Designing a minibinder for a Paraburkholderia ethanolamine utilization protein

How can a bundle of helices grip a site made mostly of loops, where greasy side chains lie among acids, histidines and exposed backbone? The binder must cover the nonpolar groups while leaving the polar ones a partner or access to water. Here the target is an ethanolamine utilization protein from Paraburkholderia, and the binder has 90 residues. All structures, and every gain or loss in binding, are computed predictions that no measurement has confirmed.

Target sequence: MEGAAVDVRFDSTHLFLDMSDGRAVSFPLDWFPVLQAATAAEREHLAISMDHQQLVWPEIDEDVNVPALLSFQSENAARSCDSPEGDFPASPPST

Starting binder: SNKLKRLKRNIMDMIKLNIRKTEDLIEENKNNPEFVERLEDIRSRLKGIKKDFIDRVEEMDEDDLEETLDQIEEIGEEYIAVKKEIAAAQ

Computed backbone of the complex, before any changes:
């Protein structure tokens, strides 16, 4: 069974999603322009839904669907392992 | 101290979020009394946690907060089960 999202952390370039199984999954902060522009206090003001599928930052009105985010990352990882072509994203997922 | 204050604020926001999501799901399923009954129970349990949290939060330490999170996780298991049954019924 895959782990559930239980926390979020940031550094200067990445968002880290902490999973219940002890793993951390990282995403480029460039994928989240609202979070990238936010203050540290705004980023720390996080609510996680009890089904672990939604991350909500109420101060900045940002909402992230965890299954969709993990699915998007998995597609990109599979393409980089699988496909040699330049379908590799030149830009992060936008709006 | 500051970490504890942030945790308390975040837990309150999480409780409010989960009540809102439960209420939305009740409205979406208002014609299905079996699902509504279970979701109303979930809502009632969350509102009980909210009241207890407001009454006690000033004196709660990290262990108390973790206990609150554990209670919410238990409710979340039933919420997930109801969502799965709703999806299967469609």
């Amino acid at each position: 069974m895959e782990g559930a999202a239980v926390d979020v952390r940031f550094d200067s370039t990445h968002l880290f999603l902490d999973m219940s199984d002890g793993r951390a999954v990282s995403f480029p902060l460039d994928w989240f322009p609202v979070l990238q522009a936010a203050t540290a206090a705004e980023r720390e003001h996080l609510a996680i839904s009890m089904d672990h599928q939604q991350l909500v930052w109420p101060e900045i009105d940002e909402d992230v669907n965890v299954p969709a985010l993990l699915s998007f990352q998995s597609e990109n990882a599979a393409r980089s392992c699988d496909s040699p072509e330049g379908d590799f994203p030149a830009s992060p997922p936008s709006t | 101290s500051n970490k504890l204050k942030r945790l308390k604020r975040n837990i309150m926001d999480m409780i409010k979020l989960n009540i809102r999501k439960t209420e939305d799901l009740i409205e979406e399923n208002k014609n299905n009394p079996e699902f509504v009954e279970r979701l109303e129970d979930i809502r009632s349990r969350l509102k009980g946690i909210k009241k207890d949290f407001i009454d006690r939060v000033e004196e709660m330490d990290e262990d108390d907060l973790e206990e609150t999170l554990d209670q919410i996780e238990e409710i979340g298991e039933e919420y997930i089960a109801v969502k799965k049954e709703i999806a299967a019924a469609q």

Each variant is built on and compared with the working design, the best so far.

What does K21H+I75L+Y79T do? The binder's Lys21, on helix 1, rests against target Ser49; on helix 3, its Ile75 grazes target Met50 and its Tyr79 covers Met50 and Asp51. The variant scores far below the starting design. It has no reliable bound position, so the loss cannot be traced to one swap.

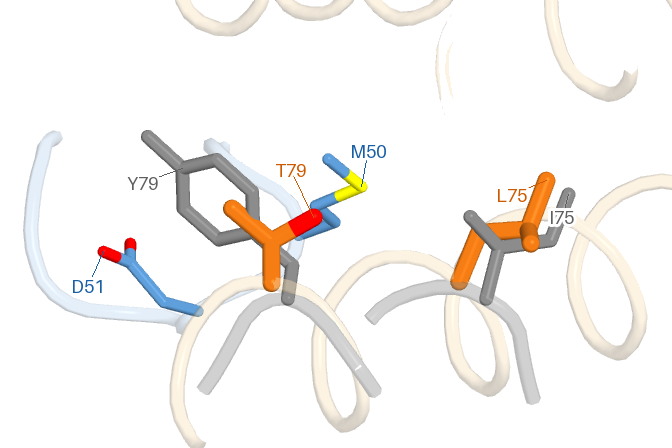
Y79T and I75L are overlaid on the earlier pose, with old side chains gray, new ones orange, and target Met50 and Asp51 blue. In every panel, a dashed line is a polar contact in that particular model; a bond that most other predictions lack is treated as absent in the text.

How does R9K+N18L+I72Y fare? Binder Arg9 lies against target His45, binder Asn18 contacts target Ser49 and Met50, and binder Ile72 brushes Met50. The modelled interface deteriorates sharply, leaving no clear pose. Leucine cannot reproduce Asn18's hydrogen bond to the Met50 backbone, which may contribute.

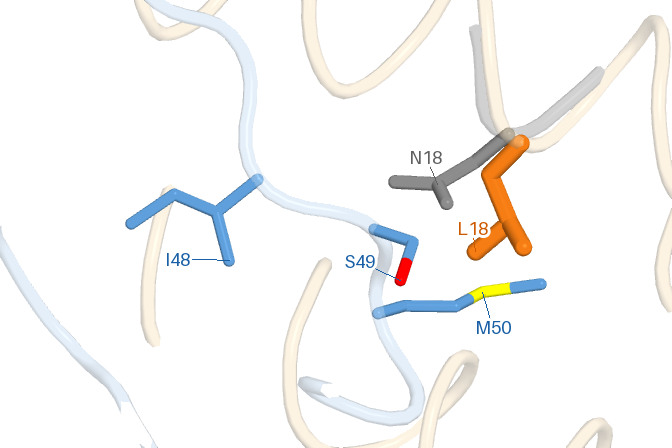
N18L is overlaid on the earlier pose beside target Ile48, Ser49 and Met50.

What follows from I75M+I80H, where the binder's isoleucines respectively skim target Met50 and press on target Asp51? This is a much poorer predicted binder, with uncertain placement. Losing two branched, nonpolar side chains might alter how helix 3 meets the loop.

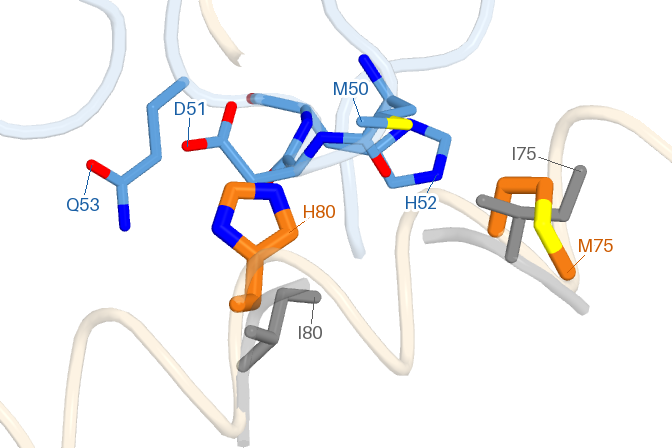
I80H and I75M are superimposed on the earlier pose near target Met50, Asp51, His52 and Gln53.

Does R9L+M14F+I75L help or hurt? The original binder residues meet target His45, Ile48 and, faintly, Met50, in that order. The variant falls far below the working design and cannot be placed reliably. A rigid phenyl ring may fit less readily against Ile48 than flexible methionine, though that swap is not isolated.

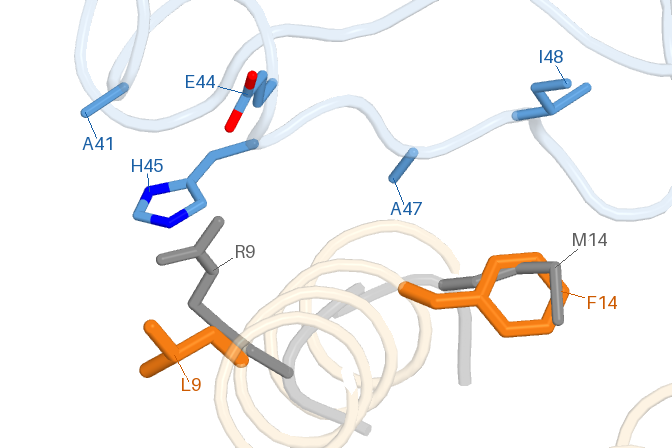
M14F and R9L appear with target Ala41, Glu44, His45, Ala47 and Ile48.

What happens with R9L+E73G+Y79W? Binder Arg9 touches target His45, Glu73 hydrogen-bonds to target His52, and Tyr79 lies over target Met50 and Asp51. Predicted binding is far poorer, with no dependable pose. Glycine removes a hydrogen-bonding side chain and may loosen the helix, while tryptophan could crowd the loop.

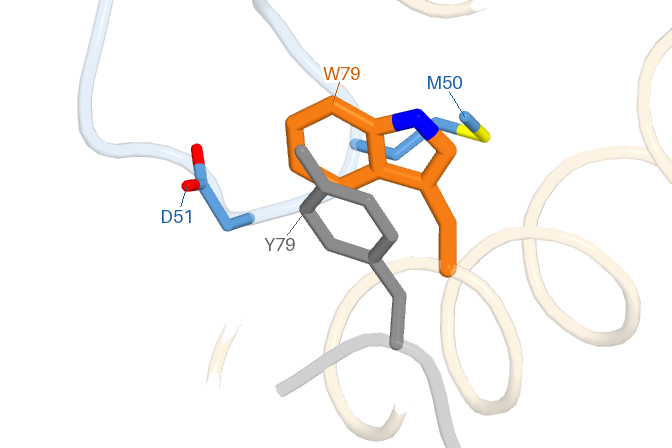
Y79W is shown beside target Met50 and Asp51.

Where does L46M+I72L+Y79N land? The binder's Leu46, on helix 2, and Tyr79 both lean on target Met50, with its Ile72 at the fringe. It lands far below the working design. No trustworthy complex emerges, perhaps because the swaps together reshape the methionine's nonpolar surroundings.

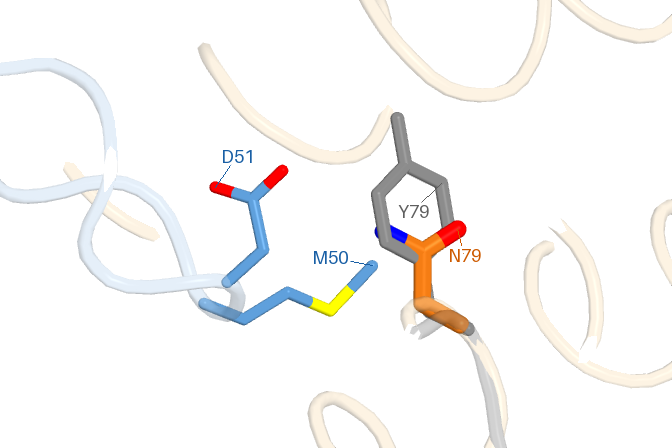
Y79N is laid onto the earlier pose by target Met50 and Asp51.

What about L46Q+E73R, which changes the binder's leucine against target Met50 and its glutamate bonded to target His52? The modelled interface deteriorates badly, and its geometry becomes uncertain. Either a polar amide beside methionine or a reversed charge beside histidine could be responsible.

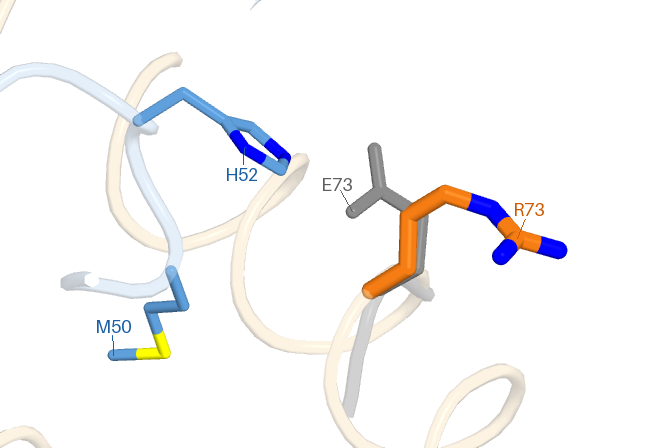
E73R is overlaid on the earlier pose with target Met50 and His52.

How does the design respond to R9H+N10D? Binder Arg9 rests on target His45, and binder Asn10 hydrogen-bonds to the backbone of target Glu44. The variant scores far below the working design and lacks a convincing pose. Aspartate has no side-chain NH to offer a backbone carbonyl, one plausible cause.

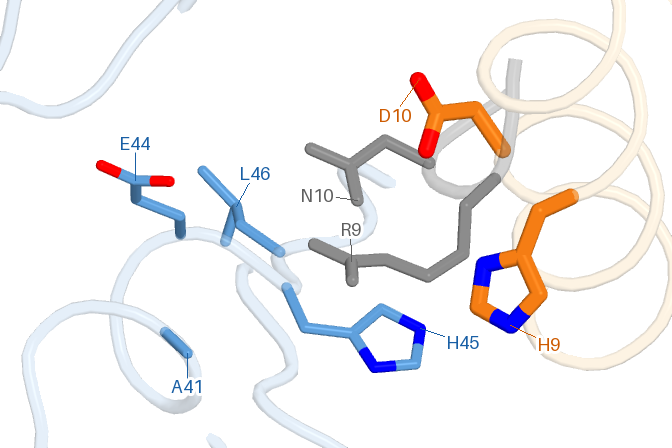
N10D and R9H appear with target Ala41, Glu44, His45 and Leu46.

What is the effect of N18S+T22L+K83Y? Binder Asn18 bonds to the backbone of target Met50, binder Thr22 just reaches that residue, and binder Lys83 forms a salt bridge with target Asp51. The result is a far poorer predicted binder with no settled position. Serine may be too short for the backbone bond, and tyrosine lacks the charge for the bridge.

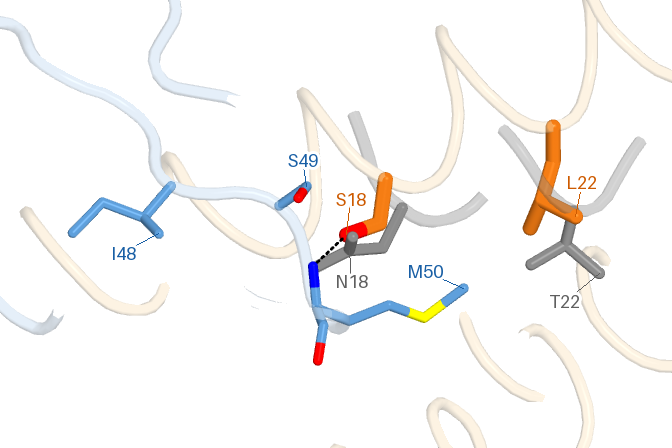
N18S and T22L are shown near target Ile48, Ser49 and Met50.

What comes of R6V+D13A? Binder Arg6 lies against target Glu44 in a salt bridge, while binder Asp13 touches and hydrogen-bonds to target His45. The modelled interface improves, and this variant replaces the start as the working design. Val6 only grazes target Glu44, and Ala13 skims target Ala47 and Pro58. Elsewhere, hydrogen bonds appear from binder Asn10 to the backbone of target Leu46 and from binder Lys83 to target Gln53. Smaller side chains may let helix 1 settle better, outweighing the lost polar contacts, but neither swap can be credited alone.

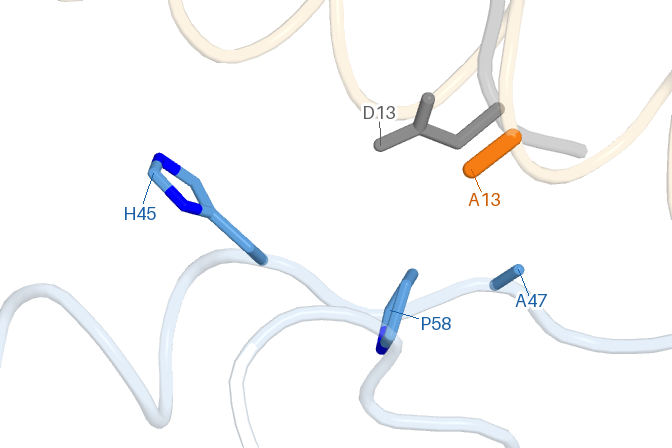
D13A is shown with target His45, Ala47 and Pro58.

How does K21H+I75F compare? Binder Lys21 now touches target Ser49 and hydrogen-bonds to Gln54, while binder Ile75 sits against target Met50. The variant scores below the working design and is dropped. His21 meets target Gln54 without a hydrogen bond, and Phe75 hardly reaches Met50. Binder Val6 gains contact with target Glu44, but Lys83 loses its bond to target Gln53. The rings probably fit less well than the side chains they replace.

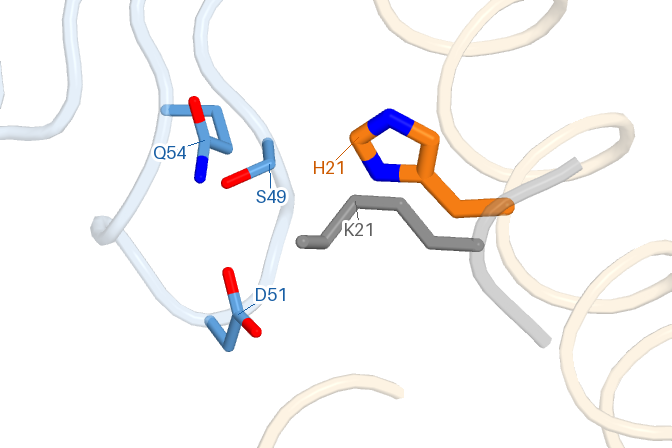
K21H appears beside target Ser49, Asp51 and Gln54.

What does K21N+D24K+E74A bring? Binder Lys21 contacts target Ser49 and Gln54, whereas binder Asp24 and Glu74 have no lasting partner on the target. This is a better predicted binder, and all three swaps are carried forward. Asn21 keeps the Gln54 hydrogen bond without leaning on Ser49, and neither Lys24 nor Ala74 engages the target consistently. The Val6 gain and Lys83 loss seen in the previous variant recur, so they do not explain the difference. A shorter side chain may bond at less cost in flexibility, or removing acids may suit an acidic target; the contacts leave this open.

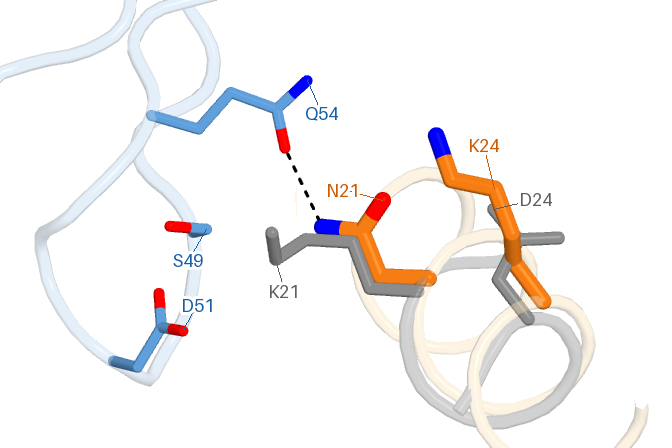
K21N and D24K are shown with target Ser49, Asp51 and Gln54.

Which way does N21K+I72L go, given that binder Asn21 bonds to target Gln54 and binder Ile72 brushes target Met50? It scores far below the working design. Yet Lys21 keeps the bond and rests on Ser49 and Gln54, Leu72 still brushes Met50, and binder Met14 gains contact with target Ala47. These contacts do not explain the drop, and they show that more touching need not improve predicted binding.

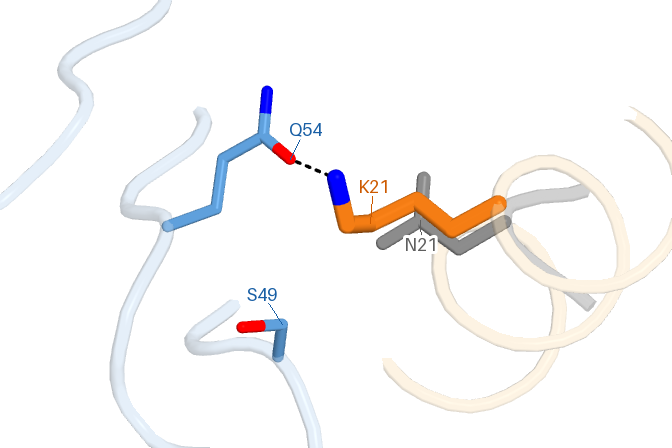
N21K appears next to target Ser49 and Gln54.

What results from I42M+Y79L? Binder Ile42, on helix 2, lightly contacts target Met50, and binder Tyr79 spans Met50 and Asp51. The modelled interface deteriorates severely, with no reliable arrangement. Leucine is nonpolar but may be a poor substitute for tyrosine's broad ring, although I42M could also matter.

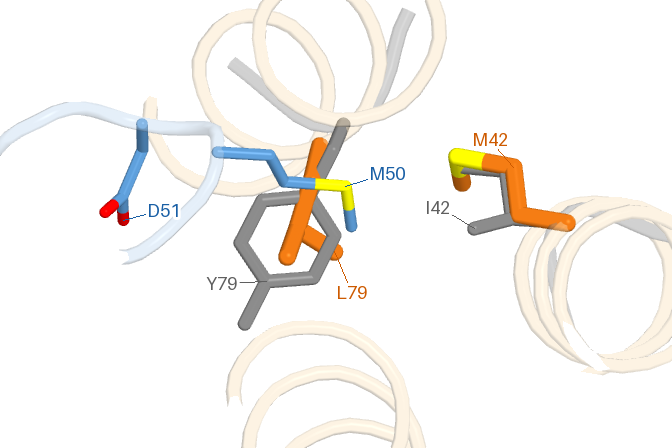
Y79L and I42M are superimposed on the earlier pose near target Met50 and Asp51.

How does I72A+E73D+Y79N perform? These helix 3 residues respectively graze target Met50, bond to His52, and cover Met50 and Asp51. The variant is a much poorer predicted binder whose position is unresolved. All three side chains shrink, possibly leaving the loop out of reach.

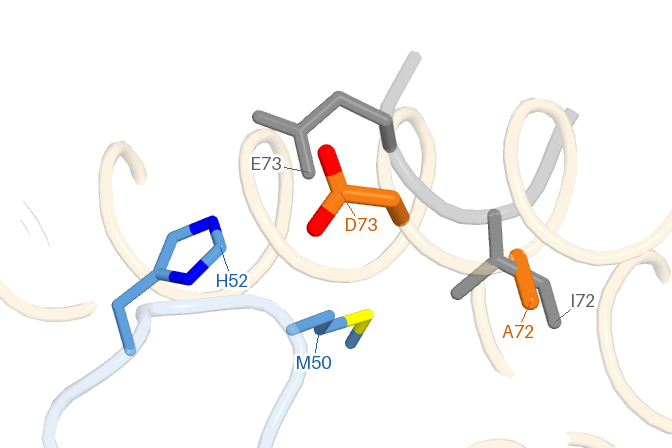
E73D and I72A are laid onto the earlier pose by target Met50 and His52.

What does R9Q+L17S+Y79K change? Binder Arg9 touches target His45 and now forms a salt bridge with Glu59; Leu17 nestles against target Ala47, Ser49 and Val56; Tyr79 covers target Met50 and Asp51. The variant scores far below the working design, with no credible pose. It probably gives up both a charge pair and useful nonpolar contact.

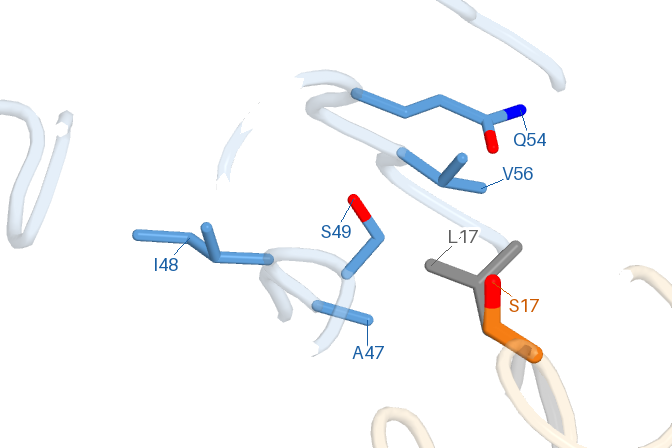
L17S is overlaid on the earlier pose among target Ala47, Ile48, Ser49, Gln54 and Val56.

The best design overall carries R6V+D13A+K21N+D24K+E74A. It scores far above the start, and its interface is predicted with confidence.

Its sequence: SNKLKVLKRNIMAMIKLNIRNTEKLIEENKNNPEFVERLEDIRSRLKGIKKDFIDRVEEMDEDDLEETLDQIEAIGEEYIAVKKEIAAAQ

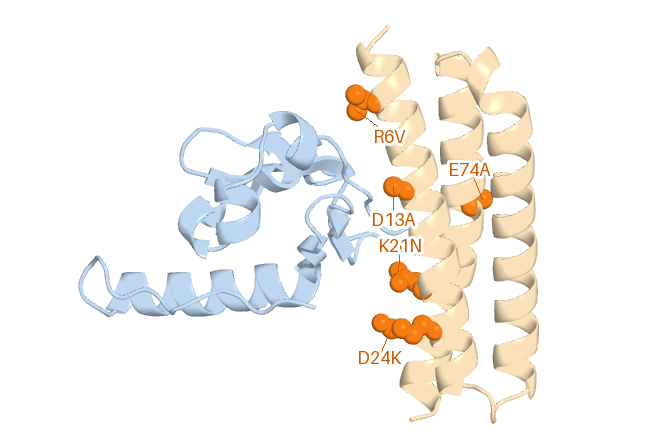
The final complex shows the target in pale blue, the binder in pale orange, and side chains changed from the start as orange spheres.

Along binder helix 1, the predictions favor asparagines at 10 and 18 to bond with the target's backbone, and another at 21 for target Gln54. Binder Leu17 supplies nonpolar contact with target Ala47 and Val56, Arg9 reaches target His45 and Glu59, and small, uncharged residues are favored together at 6 and 13. Target Met50 is surrounded by the binder's aliphatic Leu46 and Ile75 and aromatic Tyr79. Nearby, binder Glu73 bonds to target His52, while binder Ile80 and positively charged Lys83 meet target Asp51.

Because swaps always come in groups, single-position rules remain inferences. Still, every variant altering binder Ile72, Glu73, Ile75 or Tyr79 is a poorer predicted binder. The predictions favor keeping the backbone-bonding amides and the partners of target His52 and Asp51, and avoiding changes in shape or polarity around target Met50.